# Fitting a nanobody to a response regulator

How does a binder cover a surface where oily side chains sit among charged ones? Burying the first kind is favorable, but burying the second is costly unless new partners replace the lost water. A site on a receiver box response regulator from Natrialbaceae poses this problem to a nanobody. All structures and binding effects here are computed predictions, not experimental findings.

Target: MQVLVAEDDEHINEMLVYRLETAGYDVISFQNGDECWEYLKDTDEPPDALLLDVMMPGMDGFDVLRRLREYDFDPEPAVIIVSGRGLEQDVLTGFDLGVDDYVTKPFSPSEVVARLRRILQ

Starting nanobody: EVQLLESGGGEVQPGGSLRLSCAASGFTFSSYWMSWYRQAPGKQREWVSVITVFGTQYYAESVKGRFTISRDNAKNTLYLQMSSLRAEDTAVYYCAKHEYEKGKAIIYWGQGTLVTVKP

Co-folded model of the target and the binder:
């Protein structure tokens, strides 16, 4: 199974990649929303899930997610939003775009991986 | 058929507490995000709180620290524990089931239960 990580913070990005690879996932990562979207629209095999930060340079995480849902992948990838804030507008936006979970920083990487595994079963 | 039935509303003094319940049927309760909304007289319906399938809870700023959302998946019941109630909390409270299917977000609403905080 392949997981895409889009997170502009280098340390958080590397930590998530490490934990997901240790859990047995194939991981592709980006620190930039524009590069993330370019990959998604060009790929023949979309990832099974995305861990997607909201605040990123270029397209933000919600911009990527909107495009992902409009692109009509089949099957649609699962999405977990990871955010530095729990603002009600952002939580509602994530819900409206069909995210599987919304997680605020700081978070437990082990818990995020466990939730991802349950979503993908 | 999705059915959501709220109960537990009533009159309460300022600073008081109430516990709202929402009995759910017609779907696999544990598989969906569930939320509370409220609508004060003459106002638009506003979000109060949501609980995810993993039990993670989020709150509107106006109720944070005073309200607690919870779920009992064995009883197919959603709860809202309200404390330190204020006059501005007077509203009809709605249970809501959130669903996403093929690019479309859908919300199913209950009938509502009235909470009145006396001046």
């Amino acid at each position: 199974m392949q997981v895409l990580v889009a997170e502009d913070d280098e340390h958080i990005n590397e930590m998530l990649v490490y934990r997901l690879e240790t859990a047995g996932y194939d991981v592709i990562s980006f620190q930039n929303g524009d590069e993330c979207w370019e990959y998604l629209k060009d790929t023949d095999e979309p990832p099974d899930a995305l861990l997607l930060d909201v605040m990123m340079p270029g397209m933000d995480g919600f911009d990527v997610l909107r495009r992902l849902r409009e692109y009509d992948f089949d099957p649609e990838p699962a999405v977990i939003i990871v955010s530095g804030r729990g603002l009600e507008q952002d939580v509602l936006t994530g819900f409206d775009l069909g995210v599987d979970d919304y997680v605020t920083k700081p978070f437990s990487p082990s818990e995020v991986v466990a939730r991802l595994r349950r979503i993908l079963q | 058929e999705v059915q959501l039935l709220e109960s537990g509303g009533g009159e309460v003094q300022p600073g008081g507490s109430l516990r709202l319940s929402c009995a759910a049927s017609g779907f696999t309760f544990s598989s969906y995000w569930m939320s509370w909304y409220r609508q004060a007289p003459g106002k638009q319906r506003e979000w109060v709180s949501v609980i995810t399938v993993f039990g993670t809870q989020y709150y509107a700023e106006s109720v944070k620290g005073r309200f607690t959302i919870s779920r009992d998946n064995a009883k197919n019941t959603l709860y809202l524990q309200m404390s330190s109630l204020r006059a501005e909390d007077t509203a009809v409270y709605y249970c809501a089931k959130h669903e996403y299917e093929k690019g479309k977000a859908i919300i199913y609403w209950g009938q509502g239960t009235l909470v009145t905080v006396k001046p």

Numbering is sequential along each chain, not by an antibody scheme. At the start, the binder's CDR1 loop lays W33 against target F95, V99 and D101. CDR2 meets the target strand around Y102 and the helix bearing R115, while CDR3 covers the region around F95 and D96.

## H98M/Y100L/A105R

Problem: Would H98M/Y100L/A105R make the binder better?

Solution: Probably not; it looks worse. In CDR3, H98 rests on target F95, Y100 on R69, L97 and G98, and A105 on D96. The mutant cannot be placed reliably, so its contacts offer no explanation.

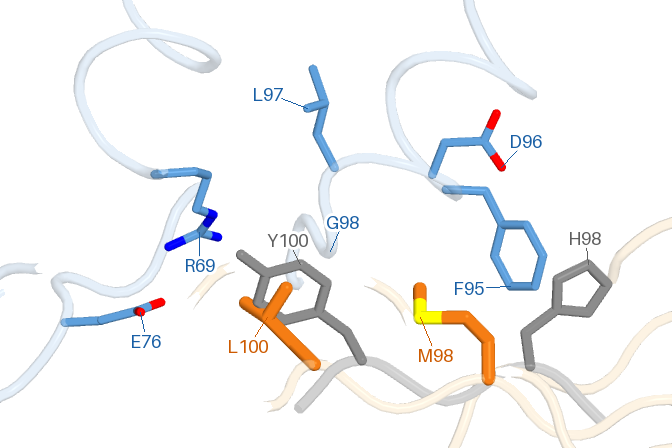
Y100L and H98M near target R69, F95 and L97, with old side chains gray, new ones orange and target residues blue. Each close-up shows one of several predicted models, with close polar atoms joined by dashes; the text goes by what most predictions agree on, which may be fewer bonds.

## Y100T

Problem: Is Y100T bad news for binding?

Solution: Yes, predicted binding suffers badly. The ring that lies against target R69, L97 and G98 is gone, and no dependable complex emerges. Threonine may be too short and polar to cover this patch.

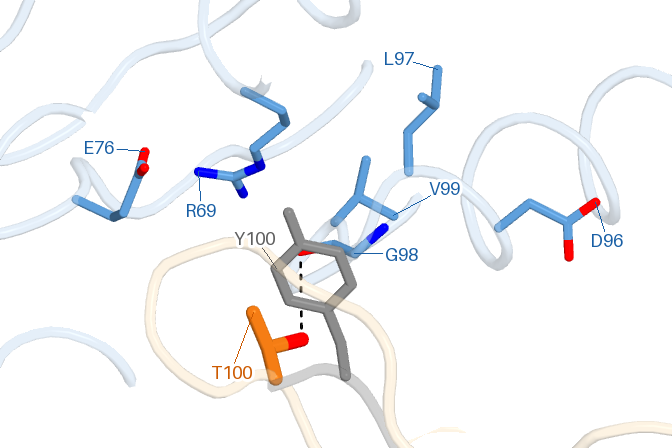
Y100T beside target R69, L97 and G98.

## H98M/G103H/A105Y

Problem: Which way should H98M/G103H/A105Y shift affinity?

Solution: Downward; predicted affinity drops sharply. Binder G103 only grazes target E76, and A105 sits against D96. Enlarging both could crowd CDR3, but the mutant's placement is uncertain and no change is isolated. The start remains the running best.

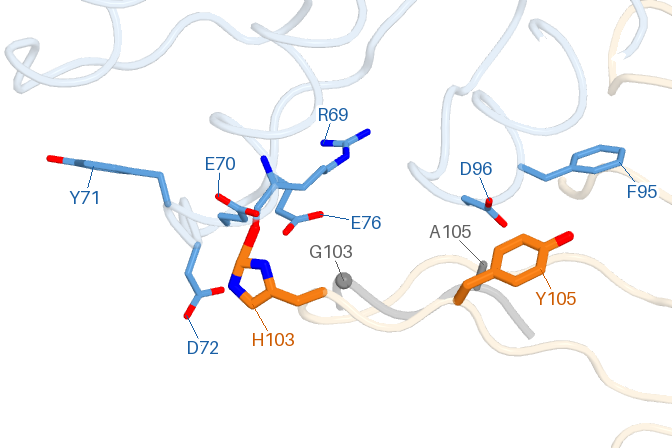
G103H and A105Y near target E76, F95 and D96.

## T56S/H98M/A105R

Problem: Where does affinity move with T56S/H98M/A105R?

Solution: Upward, by prediction, and this becomes the running best. In CDR2, S56 preserves threonine's hydrogen bond to target R115. M98 takes over histidine's contact with target F95. Where alanine merely touches target D96, R105 forms a salt bridge and also leans on F95.

Arginine's long stem and positive tip plausibly suit a ring next to an acid, though the three changes share the credit. Elsewhere, binder W33 and T52 gain hydrogen bonds to the target's D100 backbone and D101, respectively.

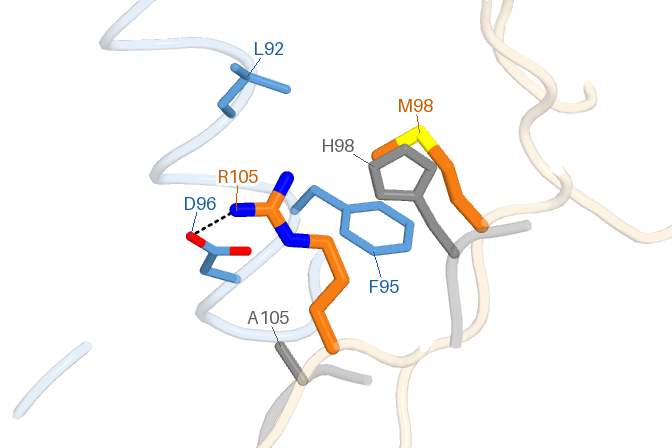
A105R and H98M with target L92, F95 and D96.

## Y58F/K102G/R105V

Problem: Would Y58F/K102G/R105V improve the binder?

Solution: Probably not; it looks worse. In CDR2, F58 keeps tyrosine's packing but loses its hydrogen bond to the target's Y102 backbone. In CDR3, G102 gives up a salt bridge to target D72, and V105 still touches F95 and D96 but cannot pair charges. The lost salt bridges are a plausible cause.

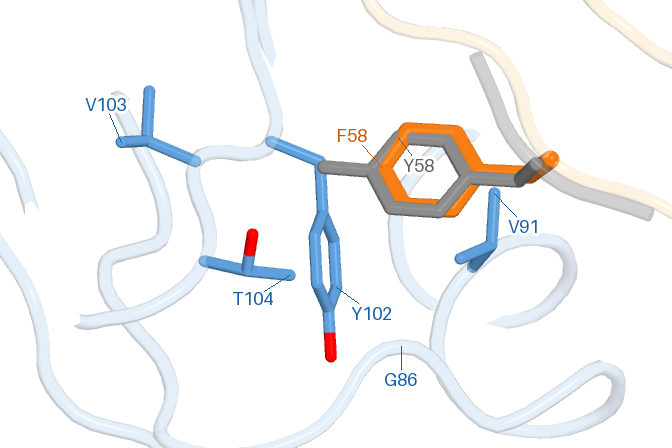
Y58F against target G86, V91, Y102 and T104.

## W33Y/F54M/Y100L

Problem: Does W33Y/F54M/Y100L spell trouble for binding?

Solution: Yes, predicted binding falls steeply. Each binder loop has an aromatic residue replaced: W33 on target F95, V99 and D101; F54 on D101, R115, R118 and I119; and Y100 on D96, L97 and G98. The mutant has no trustworthy pose, and the three effects cannot be separated.

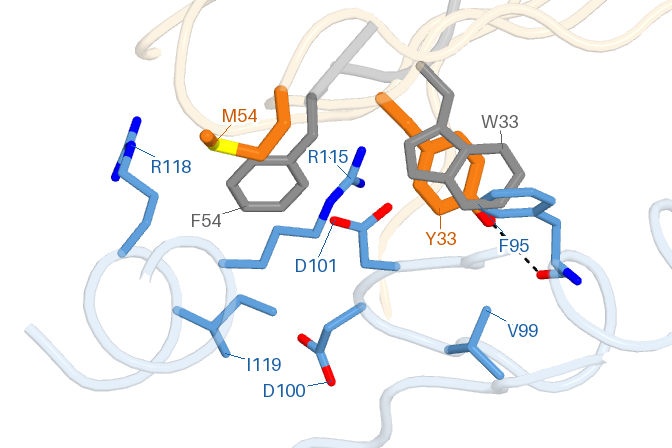
W33Y and F54M near target F95, D101 and R118.

## V50L/V53A/Y58F

Problem: Can you predict how V50L/V53A/Y58F shifts affinity?

Solution: Upward; predicted affinity rises, and all three CDR2 changes join the running best. L50 packs against target V91, which the shorter valine hardly reaches. A53 gives up a marginal contact with target R118. F58 stays on target G86, V91, Y102 and T104, and binder S56 now makes a hydrogen bond to the Y102 backbone in place of tyrosine's. Better nonpolar coverage with that backbone still satisfied may explain the gain.

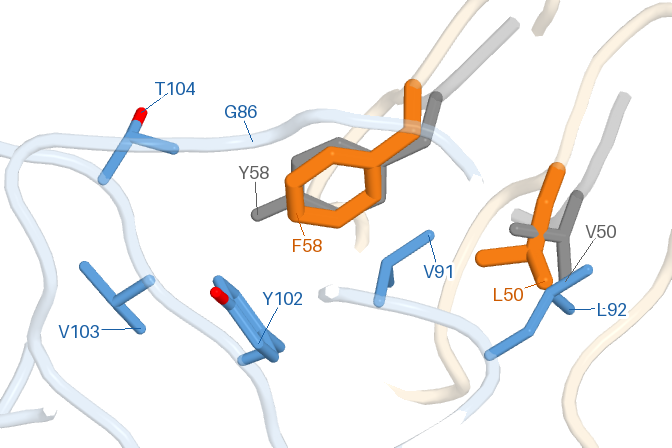
Y58F and V50L with target V91, Y102 and T104.

## S56T/F58R/Y100R

Problem: Which direction does affinity take with S56T/F58R/Y100R?

Solution: Downward, in the prediction. T56 retains hydrogen bonds to target D101 and R115 but loses the one to the Y102 backbone. R58 bonds to target T104 while leaving G86 and Y102. R100 trades contact with target D96 and L97 for backbone bonds to F95 and V99. The new polar contacts apparently fail to repay what is lost.

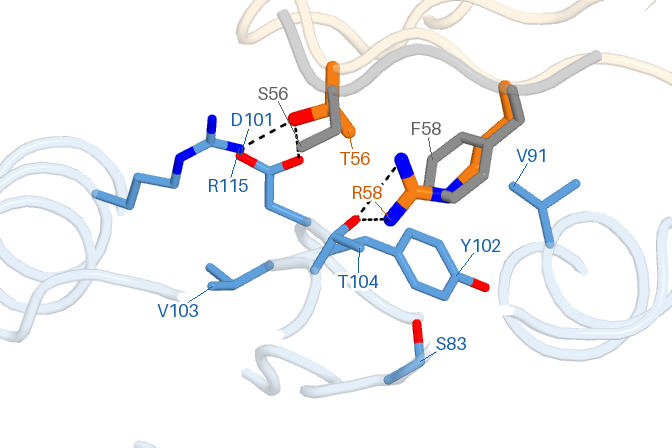
F58R and S56T among target V91, Y102, T104 and R115.

## W33Y/E99N/G103V

Problem: Would W33Y/E99N/G103V make a better binder?

Solution: Probably not; it looks far worse, and no convincing complex is found. Binder E99 and G103 only skim the target, whereas W33 spans V91, F95, V99 and D101. Shrinking that ring is a natural suspect, although replacing a flexible glycine could also distort CDR3.

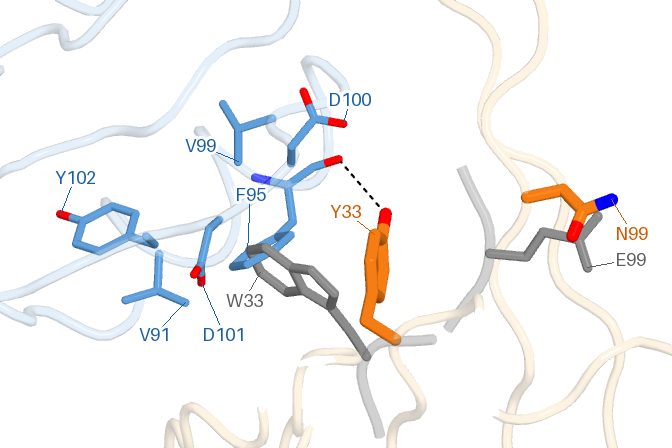
W33Y and E99N near target V91, F95 and V99.

## F54V/E99R/R105N

Problem: Is F54V/E99R/R105N bad news for binding?

Solution: Yes, a large loss is predicted. Valine has less reach than the F54 ring lying on target R115, R118 and I119, and neutral asparagine cannot reproduce R105's salt bridge to target D96. E99R also reverses a charge at the interface's edge. Without a reliable pose, all remain possible causes.

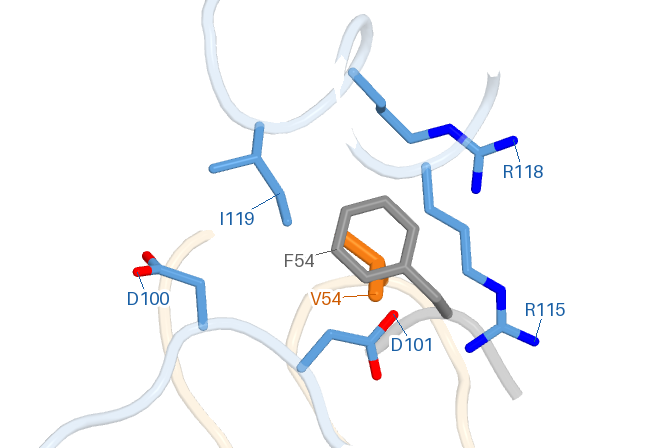
F54V beside target D101, R115, R118 and I119.

## Y100L

Problem: Which way should Y100L shift affinity?

Solution: Upward; predicted affinity rises, giving a new running best. Tyrosine spreads over target F95, D96, L97 and G98, while leucine touches only F95 and D96. A compact nonpolar side chain may fit this helix end more comfortably. Notice that this mutant differs from the unsuccessful H98M/Y100L/A105R only in CDR2: the same CDR3 can fare differently in different company.

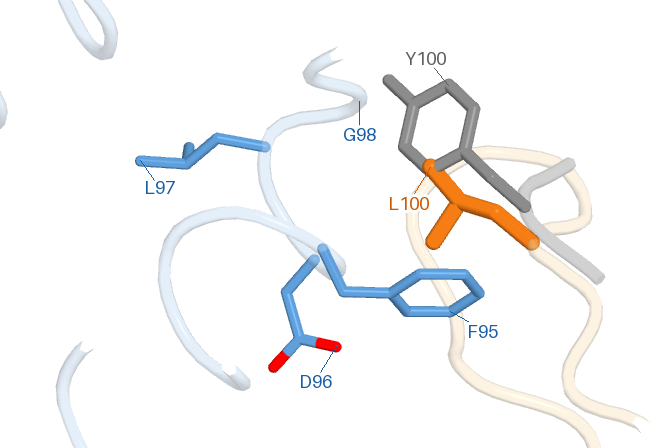
Y100L with target F95, D96, L97 and G98.

## T52N/M98I/E99T

Problem: Where does affinity go with T52N/M98I/E99T?

Solution: Far downward, by prediction. In the running best, T52 hydrogen-bonds to target D101, M98 rests on F95, and E99 brushes that same ring. Asparagine changes the reach of a polar group, and isoleucine and threonine branch close to the backbone. Either could spoil the fit, but the mutant's geometry is too uncertain to tell.

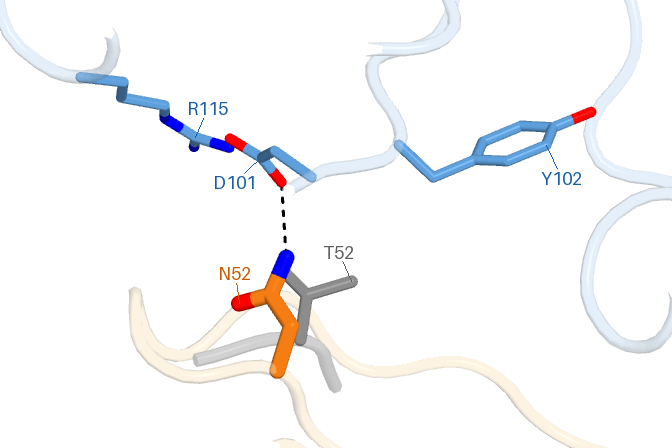
T52N near target D101, Y102 and R115.

## W33N/S56F/L100N

Problem: Would W33N/S56F/L100N improve the binder?

Solution: Probably not; it looks much worse. N33 scarcely reaches target F95, and N100 leaves that ring, bonding to the D96 backbone. F56 lies on target D101, R115, R118 and I119 without serine's hydrogen bonds. The binder shifts, and its T52 loses the bond to target D101. Polar groups facing an oily patch and a ring replacing a hydroxyl plausibly mismatch both regions.

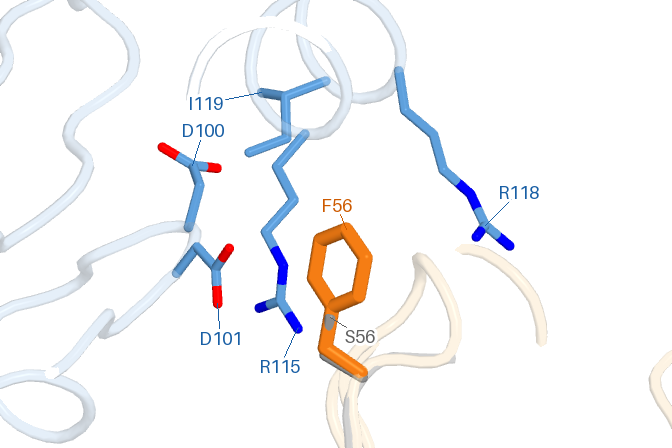
S56F near target D101 and R115, with the old binder laid onto the new pose.

## L100F

Problem: Does L100F hurt binding?

Solution: Yes, predicted binding suffers. Phenylalanine keeps leucine's contacts with target F95 and D96 and adds L97 and G98, just as tyrosine does. Both rings trail leucine, which suggests that shape matters here more than the breadth of contact.

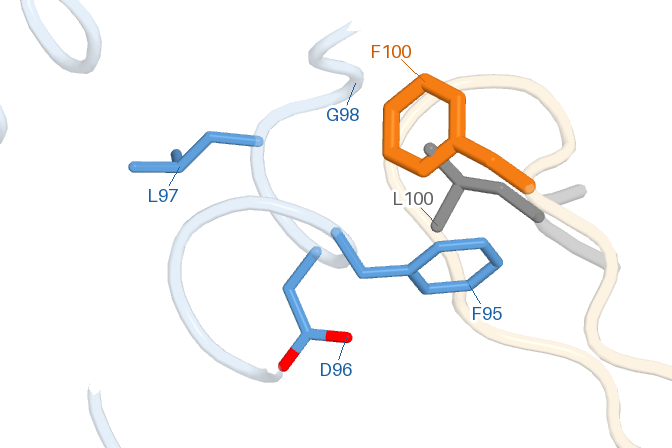
L100F against target F95, D96, L97 and G98.

## R105E

Problem: Can you predict how R105E shifts affinity?

Solution: Downward; predicted affinity drops sharply. Binder R105 lies along target L92 and F95 and pairs with D96, while the mutant finds no dependable placement. Glutamate probably turns attraction to D96 into repulsion, and this lone change ties the loss to position 105.

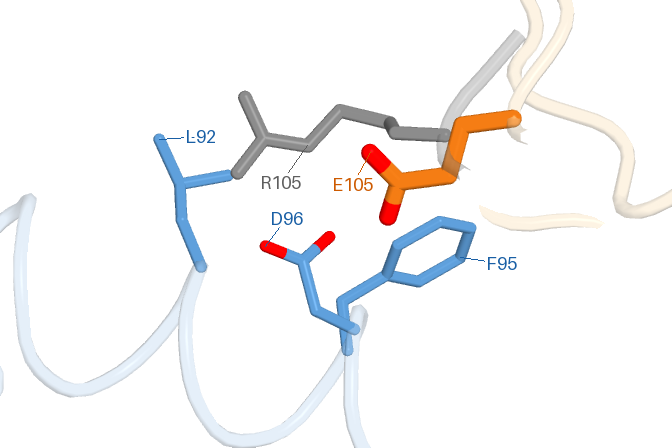
R105E near target L92, F95 and D96, with the mutant laid onto the earlier design's pose.

## F54Y/L100Y/R105V

Problem: Which direction does affinity move with F54Y/L100Y/R105V?

Solution: Steeply downward, in the prediction. Y54 loses phenylalanine's contacts with target R115, V105 loses the salt bridge to D96, and Y100 undoes the earlier leucine change. Binder K102 gains a salt bridge to target D72, apparently too little to compensate.

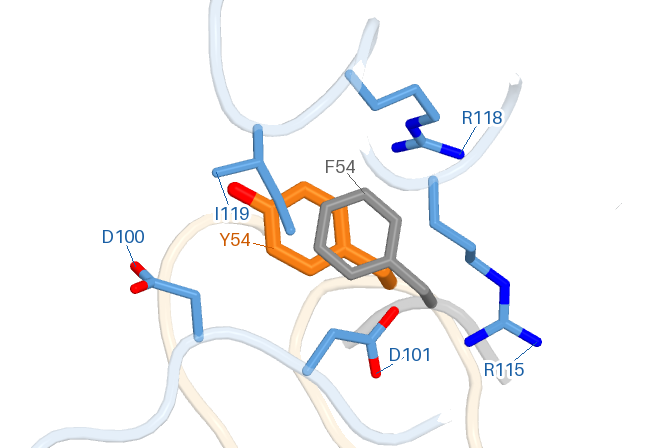
F54Y beside target D101, R115, R118 and I119.

## What this target wants

The overall best is the mutant made by Y100L alone, which carries V50L/V53A/T56S/Y58F/H98M/Y100L/A105R relative to the start and is predicted to bind far better.

Final nanobody: EVQLLESGGGEVQPGGSLRLSCAASGFTFSSYWMSWYRQAPGKQREWVSLITAFGSQFYAESVKGRFTISRDNAKNTLYLQMSSLRAEDTAVYYCAKMELEKGKRIIYWGQGTLVTVKP

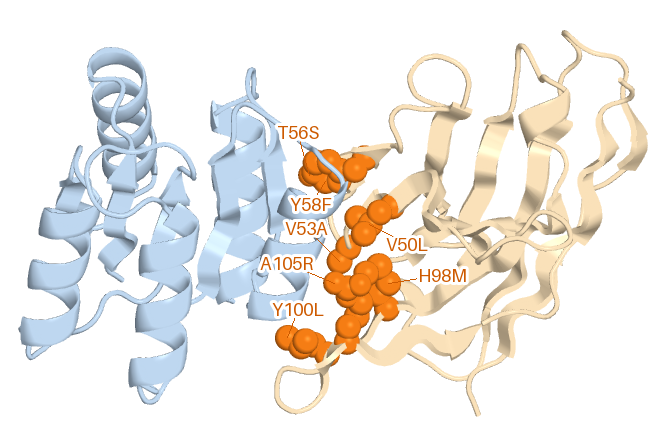
The final complex, with the target pale blue, the binder pale orange and side chains that differ from the start as orange spheres.

The predictions favor surrounding target F95 with nonpolar surface: tryptophan at binder position 33, methionine at 98 and leucine at 100. They favor arginine at 105, whose stem joins that cluster while its tip pairs with target D96.

In CDR2, they favor phenylalanine at 54 against the target's R115 helix, and at 58 against V91 and Y102. Small hydroxyl side chains, T52 and S56, supply hydrogen bonds to target D101, with S56 also reaching R115 and the Y102 backbone.

They argue against an acid at binder position 105, and against threonine or an aromatic ring in place of leucine at 100. Shrinking W33 or F54, or putting bulk at 56, also looks risky, though that evidence comes only from combined changes.